# A nanobody interface with a bacteriocin immunity protein

The target is a bacteriocin immunity protein from *Ligilactobacillus murinus*.

Target sequence: MLTVKKDDVLLLLKSFKYSLEADGFSNSDLNFIDIASEKIKNNYTIRTEVNVVYQNFFTLNLIEKKSLSKETKELLYQLKKISNSGSIWTKINDLMTTNTWLGR

Starting nanobody, numbered sequentially along the chain: EVQLVESGGGVVQPGGSLRLSCAASGSIASSYIMAWYRQAPGKQRELVALITSGGTSDSADSVKGRFTISRVNAKDTVYLQMNSLRPEDTALYYCYMLQFLRGGSASYWGQGTLVTVSS

Predicted starting complex, target first:
Amino acid sequence: MLTVKKDDVLLLLKSFKYSLEADGFSNSDLNFIDIASEKIKNNYTIRTEVNVVYQNFFTLNLIEKKSLSKETKELLYQLKKISNSGSIWTKINDLMTTNTWLGR
Amino acid sequence: EVQLVESGGGVVQPGGSLRLSCAASGSIASSYIMAWYRQAPGKQRELVALITSGGTSDSADSVKGRFTISRVNAKDTVYLQMNSLRPEDTALYYCYMLQFLRGGSASYWGQGTLVTVSS
């Protein structure tokens, strides 16, 4: 499981945005990444905001249908791992290792 | 474990150039992001430029067009070419690596190299 530090996630998100631009996505279509980055800087939940980025990208790519570079696929996989830390198995582990007040 | 060693800092006049280098050694993963950060007195540390193991690279908006990050083939050494330097570029510059491992990730900081742009 990827260790989730704020600064590492912010670097990952910036790298993902740059990799998408190199693949031909328009900067104006990628603002959702910047919005999530700003929310994370303001102490919003990392897993939630990364999941928002993943879902927005999934929707964008259904429309654009661009061929993704190997680098973009690797970065997307790293983001998916953070997003998937909310799976049933991961939620059980989180309850065992953190306070359990989140109830999911 | 990874060690990062920066070099190339110094004193330069406004408009001048410097090239910083960061040599990475140790157990380096095949997938990583290397970056330069800087911190000026009284300011928060800020990202300056990044380069991935896959070759994606760019510089932050504040230095775009003046600073370029690059990597030497077959070596895990990155360079930051800094042109058209300004007094506001005066800072301690840090090399950083975030590497992706099978069971997680690991991150490393260099000790930093000082860049002074004297007006």
């Amino acid at each position: 499981m990827l260790t989730v530090k704020k600064d590492d996630v912010l670097l990952l998100l910036k790298s993902f945005k740059y990799s998408l631009e190199a693949d031909g996505f328009s900067n104006s279509d990628l603002n959702f990444i910047d919005i999530a980055s700003e929310k994370i800087k303001n102490n919003y939940t990392i897993r939630t905001e990364v999941n928002v980025v993943y879902q927005n990208f999934f929707t964008l790519n259904l429309i654009e249908k661009k061929s993704l570079s190997k680098e973009t696929k690797e970065l997307l996989y790293q983001l998916k791992k953070i997003s998937n830390s909310g799976s049933i198995w991961t939620k059980i582990n989180d309850l065992m290792t953190t306070n359990t007040w989140l109830g999911r | 474990e990874v060690q990062l060693v920066e070099s190339g800092g110094g004193v330069v006049q406004p408009g001048g150039s410097l090239r910083l280098s960061c040599a990475a050694s140790g157990s380096i993963a095949s997938s990583y992001i290397m970056a330069w950060y800087r911190q000026a007195p009284g300011k928060q540390r800020e990202l300056v430029a990044l380069i991935t193991s896959g070759g994606t690279s760019d510089s932050a908006d504040s230095v775009k067009g003046r600073f370029t990050i690059s990597r030497v083939n077959a070596k895990d050494t990155v360079y930051l070419q800094m042109n058209s330097l300004r007094p506001e570029d005066t800072a301690l510059y840090y090399c950083y690596m975030l590497q992706f491992l099978r069971g997680g990730s690991a991150s490393y900081w260099g000790q930093g190299t000082l860049v002074t742009v004297s007006s």

Every structure and binding outcome described here was predicted, and none was measured.

## The binder's contacts around target D8, L11 and L12

The first variant combined I33→V in CDR1 with L98→G in CDR3, and was predicted to bind worse than its parent, the starting design. Binder I33 had rested against target L11 and L12, and L98 against target D8. Both mutations removed nonpolar bulk, which may have loosened the fit, but the variant could not be placed reliably on the target.

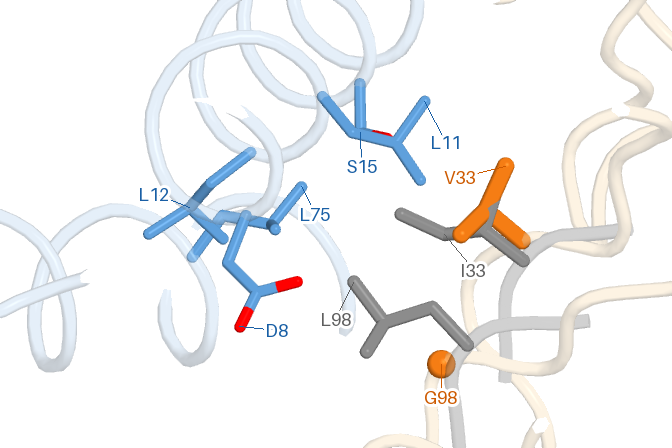
I33→V and L98→G near target D8, L11 and L12, with old side chains in gray, new ones in orange and target residues in blue. These views use one predicted model apiece and draw its polar contacts as dashes; the text counts only contacts that most of the models share.

With A35→V and S59→I, computed binding went down. The small binder A35 had touched target L11, while S59 only grazed target Y18. Branched side chains might have crowded either site, although the variant's position was too uncertain to show this.

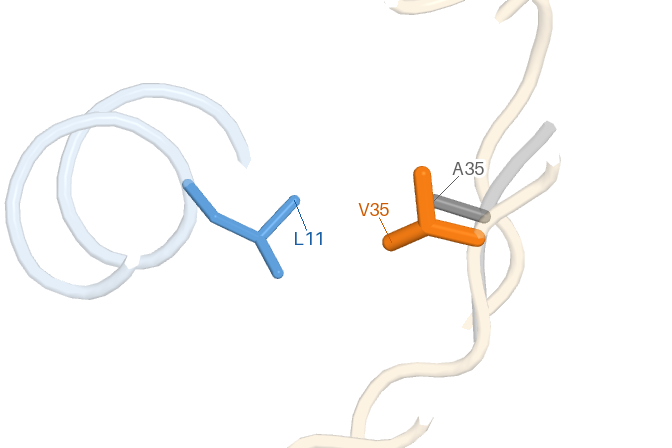
A35→V beside target L11.

Pairing S31→F with L98→V was predicted to strengthen binding, and this variant became the parent. Binder V98 kept the contact with target D8, while F31 found no consistent partner. Its neighbor Y32, however, gained contacts with target L12 and E74 and a hydrogen bond to E71, even as binder L50 and T52 lost some packing. The benefit may have come indirectly, from a resettling of CDR1.

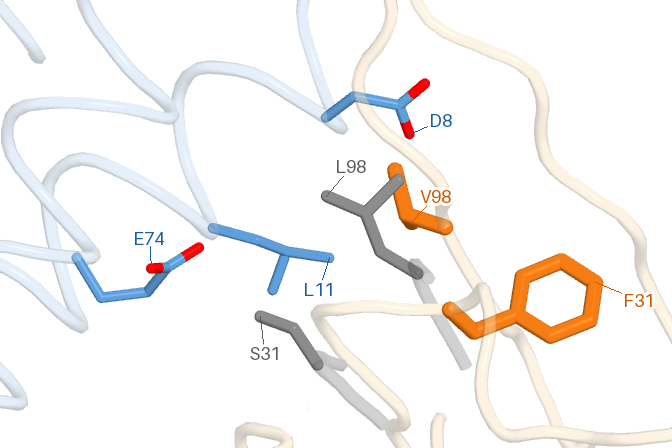
S31→F and L98→V with target D8, L11 and E74.

The CDR3 mutations F100→T and L101→M left the next variant far behind in the prediction. In the parent, binder F100 lay against target D8, L12 and I82, with a backbone hydrogen bond to K81, and L101 touched target L2. No dependable complex emerged. Threonine cannot cover the surface that a phenyl ring does, a plausible cost, though methionine may have contributed.

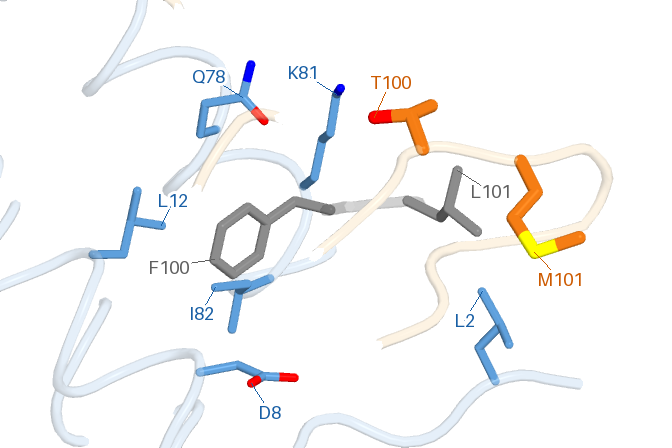
F100→T and L101→M, overlaid on the parent's pose, near target L2, D8, L12, K81 and I82.

## CDR2, target Y18 and the neighboring loops

The modelled interface improved with T56→V and D58→N, and both were carried forward. Binder V56 stayed against target E71 but left Y18, N58 kept its contact with Y18, and L50 regained one there. Binder Y32 and T52 lost their hydrogen bonds to E71. In the starting design, D58 had sat close to target E21, so a neutral amide may have relieved repulsion, although its effect was not separated from the valine's.

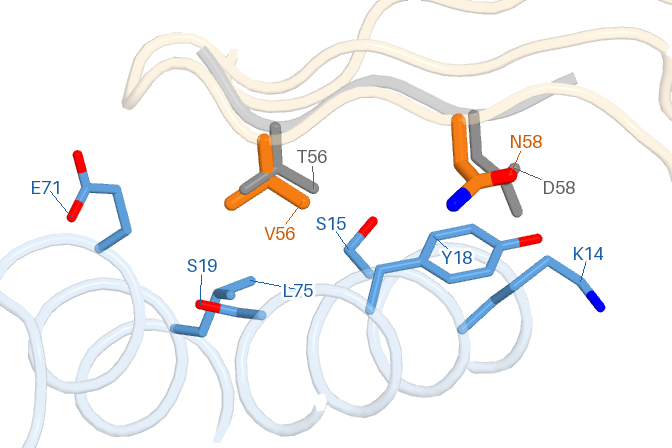
T56→V and D58→N near target S15, Y18, S19 and E71.

A variant carrying the reversions N58→D and V98→L was predicted to bind much worse. Binder N58 had contacted target Y18 and V98 target D8, but their replacements could not be located with confidence. Restoring a negative charge near target E21 would fit the loss, as would a poor fit of leucine in this parent.

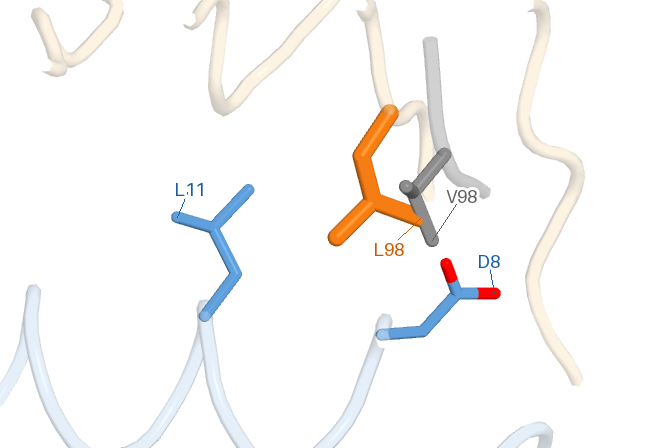
V98→L beside target D8 and L11.

Computed binding fell sharply with Y32→V and L50→T. Binder Y32 had spanned target L12, L75 and Q78, whereas valine reached only Q78. Binder L50 had lain against target K14 and Y18, whereas threonine merely brushed L11, S15 and Y18. The backbone hydrogen bond from binder G103 to target K81 also disappeared. The shorter side chains probably left too much surface uncovered, despite new contacts from binder V56 and F100.

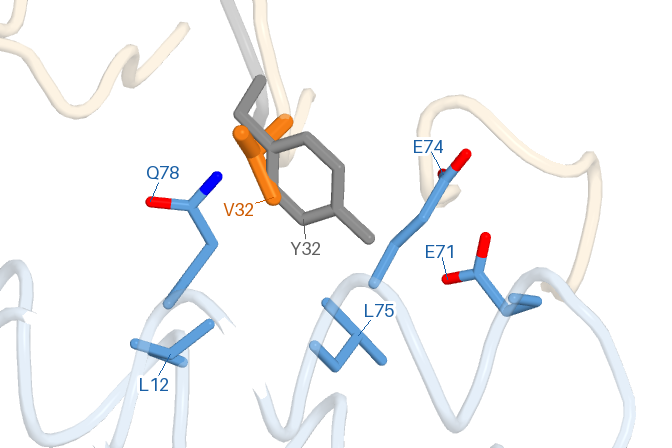
Y32→V among target L12, E71, E74, L75 and Q78.

## CDR3 and the acidic patches at target D8 and E71

G103→D together with S107→D was predicted to weaken binding greatly. Binder G103 had made the backbone hydrogen bond with target K81, and S107 had hydrogen-bonded to target K5 and D8. The variant had no trustworthy placement. An aspartate at 107 could have been repelled by D8, and replacing glycine may have restricted the loop's shape.

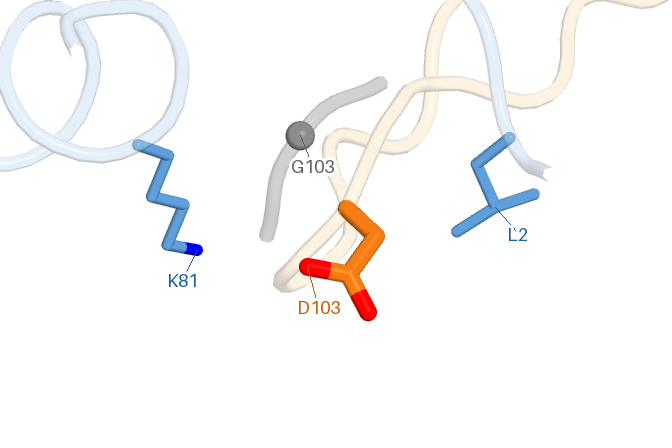
G103→D, overlaid on the parent's pose, near target L2 and K81.

The variant with G54→M and L101→F came out behind in the prediction. Binder M54 reached target K70, E71 and E74, where glycine had hardly made contact, and F101 still touched target L2. Binder T52 regained its hydrogen bond to E71, but L50 lost target K14 and S107 its bond to K5. The contacts do not clearly explain the result; covering charged, water-exposed residues with methionine may offer little.

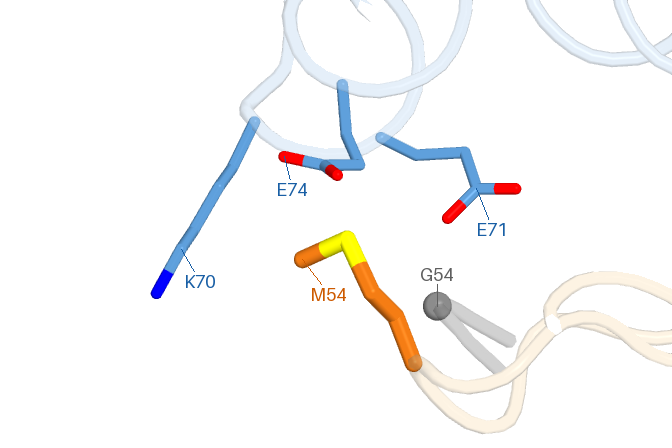
G54→M beside target K70, E71 and E74.

When V56→T was combined with V98→L, the modelled interface deteriorated badly. Binder T56 touched target Y18 and hydrogen-bonded to E71, as did T52 to the same glutamate, while L98 remained against target D8. Binder F100, however, lost target D8, I82 and its backbone bond to K81. The longer leucine may have disturbed CDR3 at a cost that the new hydrogen bonds did not repay.

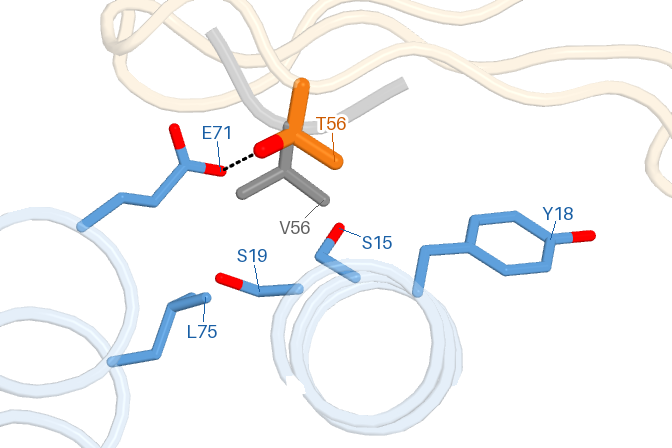
V56→T near target S15, Y18, S19 and E71.

V98→L with F100→Y was predicted to bind far worse. Binder V98 and F100 had both touched target D8, with the ring also reaching L12 and I82, and the variant gave no reliable arrangement. A tyrosine hydroxyl may be costly among nonpolar residues, but V98→L had accompanied other large losses, so the tyrosine's share was unclear.

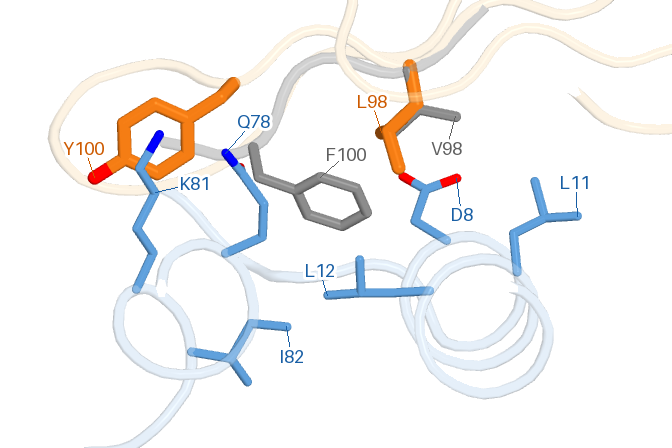
V98→L and F100→Y, overlaid on the parent's pose, near target D8, L11, L12 and I82.

G54→M and S107→Y together sent computed binding steeply down. Binder G54 had only skimmed target E71 and E74, while S107 bonded to target K5 and D8. The new contacts could not be established. Since M54 had earlier appeared in a milder loss, the bulky tyrosine is a suspect: it would hold its hydroxyl far from where serine's had been.

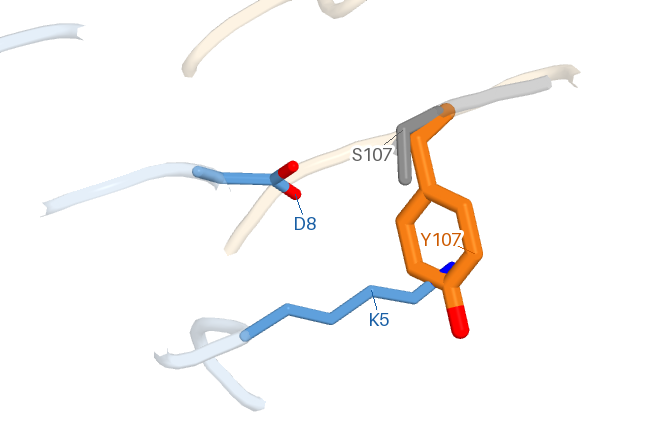
S107→Y, overlaid on the parent's pose, beside target K5 and D8.

Y96→K with V98→L came out far ahead in the prediction and became the parent. Binder Y96 had hydrogen-bonded to target D8; K96 formed a salt bridge with it and kept the contact with L11. Lysine suits such a site because its hydrocarbon stem can lie along a leucine while its charged tip meets a carboxylate. Binder L98 now touched both D8 and L11.

The nanobody also shifted: its F31 settled against target E71, E74 and L75, while Y32 left L12, L75 and Q78. Every earlier variant with V98→L had fared poorly in the predictions, which suggests that lysine drove the gain or allowed leucine to fit, although Y96→K was never tried alone.

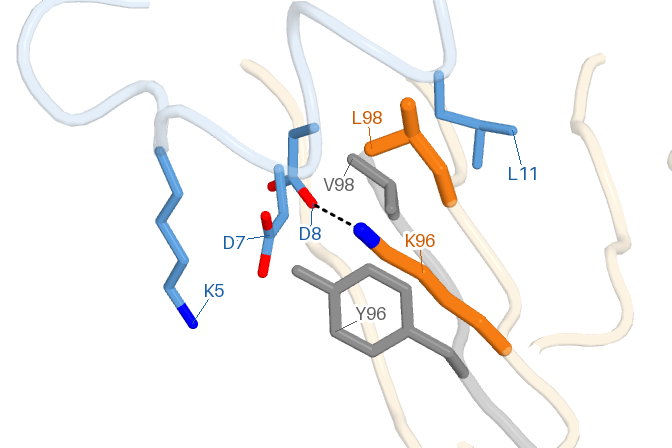
Y96→K and V98→L near target K5, D7, D8 and L11.

## The helical faces around target S15 and E74

L50→Y and G103→W were predicted to weaken binding substantially. Binder L50 had contacted target L11, K14, S15 and Y18, of which tyrosine kept only L11 and S15. Binder W103 reached target R47 and N84 and made a backbone hydrogen bond with K81, where glycine had no regular partner. Yet binder I33 lost target S15, V56 lost S19, and S59 lost its backbone bond to Y18. The added bulk may have pried CDR2 from the helix.

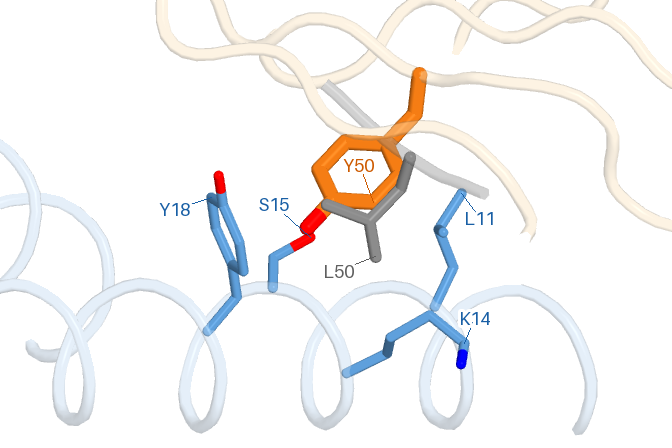
L50→Y against target L11, K14, S15 and Y18.

The modelled interface also deteriorated markedly with L50→F and T52→P. Binder F50 retained the leucine's partners, but P52, lacking a hydroxyl, touched target E71 without the threonine's hydrogen bond. Binder I33 again lost target S15, and V56 lost Y18 and S19. These recurring losses suggest that a ring at 50 displaces its neighbors, though proline may also have distorted the loop.

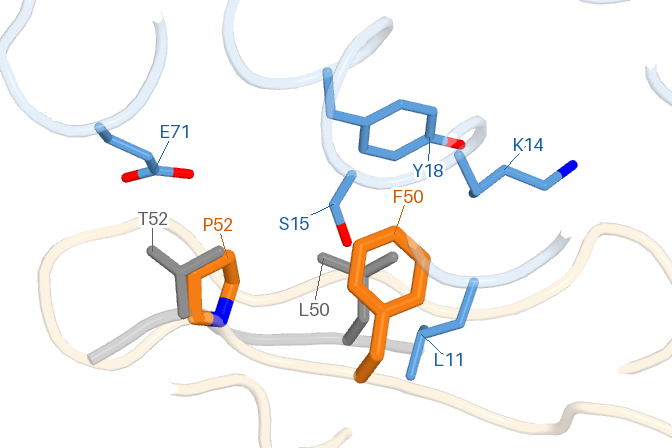
L50→F and T52→P near target L11, K14, S15, Y18 and E71.

A variant with F31→L and S53→Y was predicted to bind worse. Binder F31 had covered target E71, E74 and L75, whereas leucine reached only E74. Binder Y53 scarcely met target E71, and G54 gained a backbone hydrogen bond to it. Those additions apparently did not offset the loss of the broad ring.

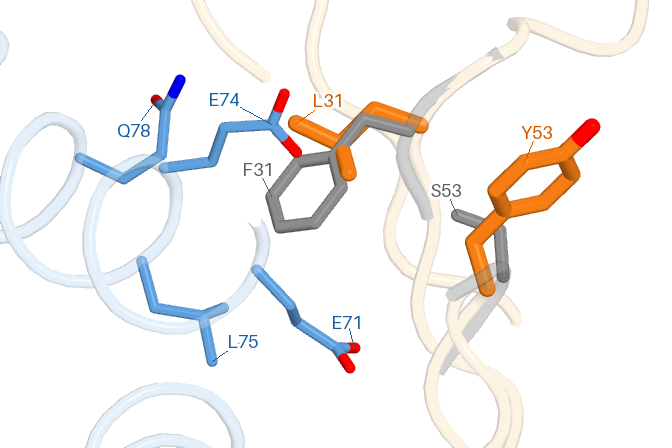
F31→L and S53→Y near target E71, E74, L75 and Q78.

## The whole interface

The best design was the one produced by Y96→K and V98→L. It differed from the start by S31→F, T56→V, D58→N and Y96→K, with leucine restored at 98. It was predicted to bind far better than the starting design, with a confidently modelled interface.

Final sequence: EVQLVESGGGVVQPGGSLRLSCAASGSIASFYIMAWYRQAPGKQRELVALITSGGVSNSADSVKGRFTISRVNAKDTVYLQMNSLRPEDTALYYCKMLQFLRGGSASYWGQGTLVTVSS

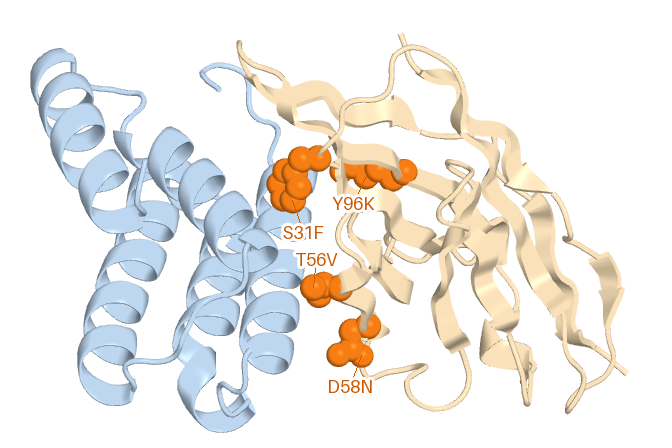
The final complex, with the target in pale blue, the binder in pale orange and side chains that differ from the start as orange spheres.

Because mutations came in pairs, preferences at single positions remain inferences. The predictions favor positive charge facing the target's acidic D7 and D8, supplied by binder R45 and K96, with the small, polar S107 also bonding to D8. They favor nonpolar cover for target L11 and L12, from binder I33, A35, L50, L98 and F100, with leucine at 98 preferred in the company of K96.

Along target K14, S15 and Y18, the predictions favor leucine at binder position 50, supported by V56 and a neutral N58. Around target E71, E74 and L75, they favor phenylalanine at binder position 31 and a hydrogen-bonding threonine at 52.

The changes to avoid, on this computed evidence, are acidic side chains near target D8 or E21, a ring or a small polar residue at binder position 50, and shrinking binder F31, I33 or F100. Extra bulk at binder positions 53, 54, 103 or 107 never came with better predicted binding, even when it added contacts.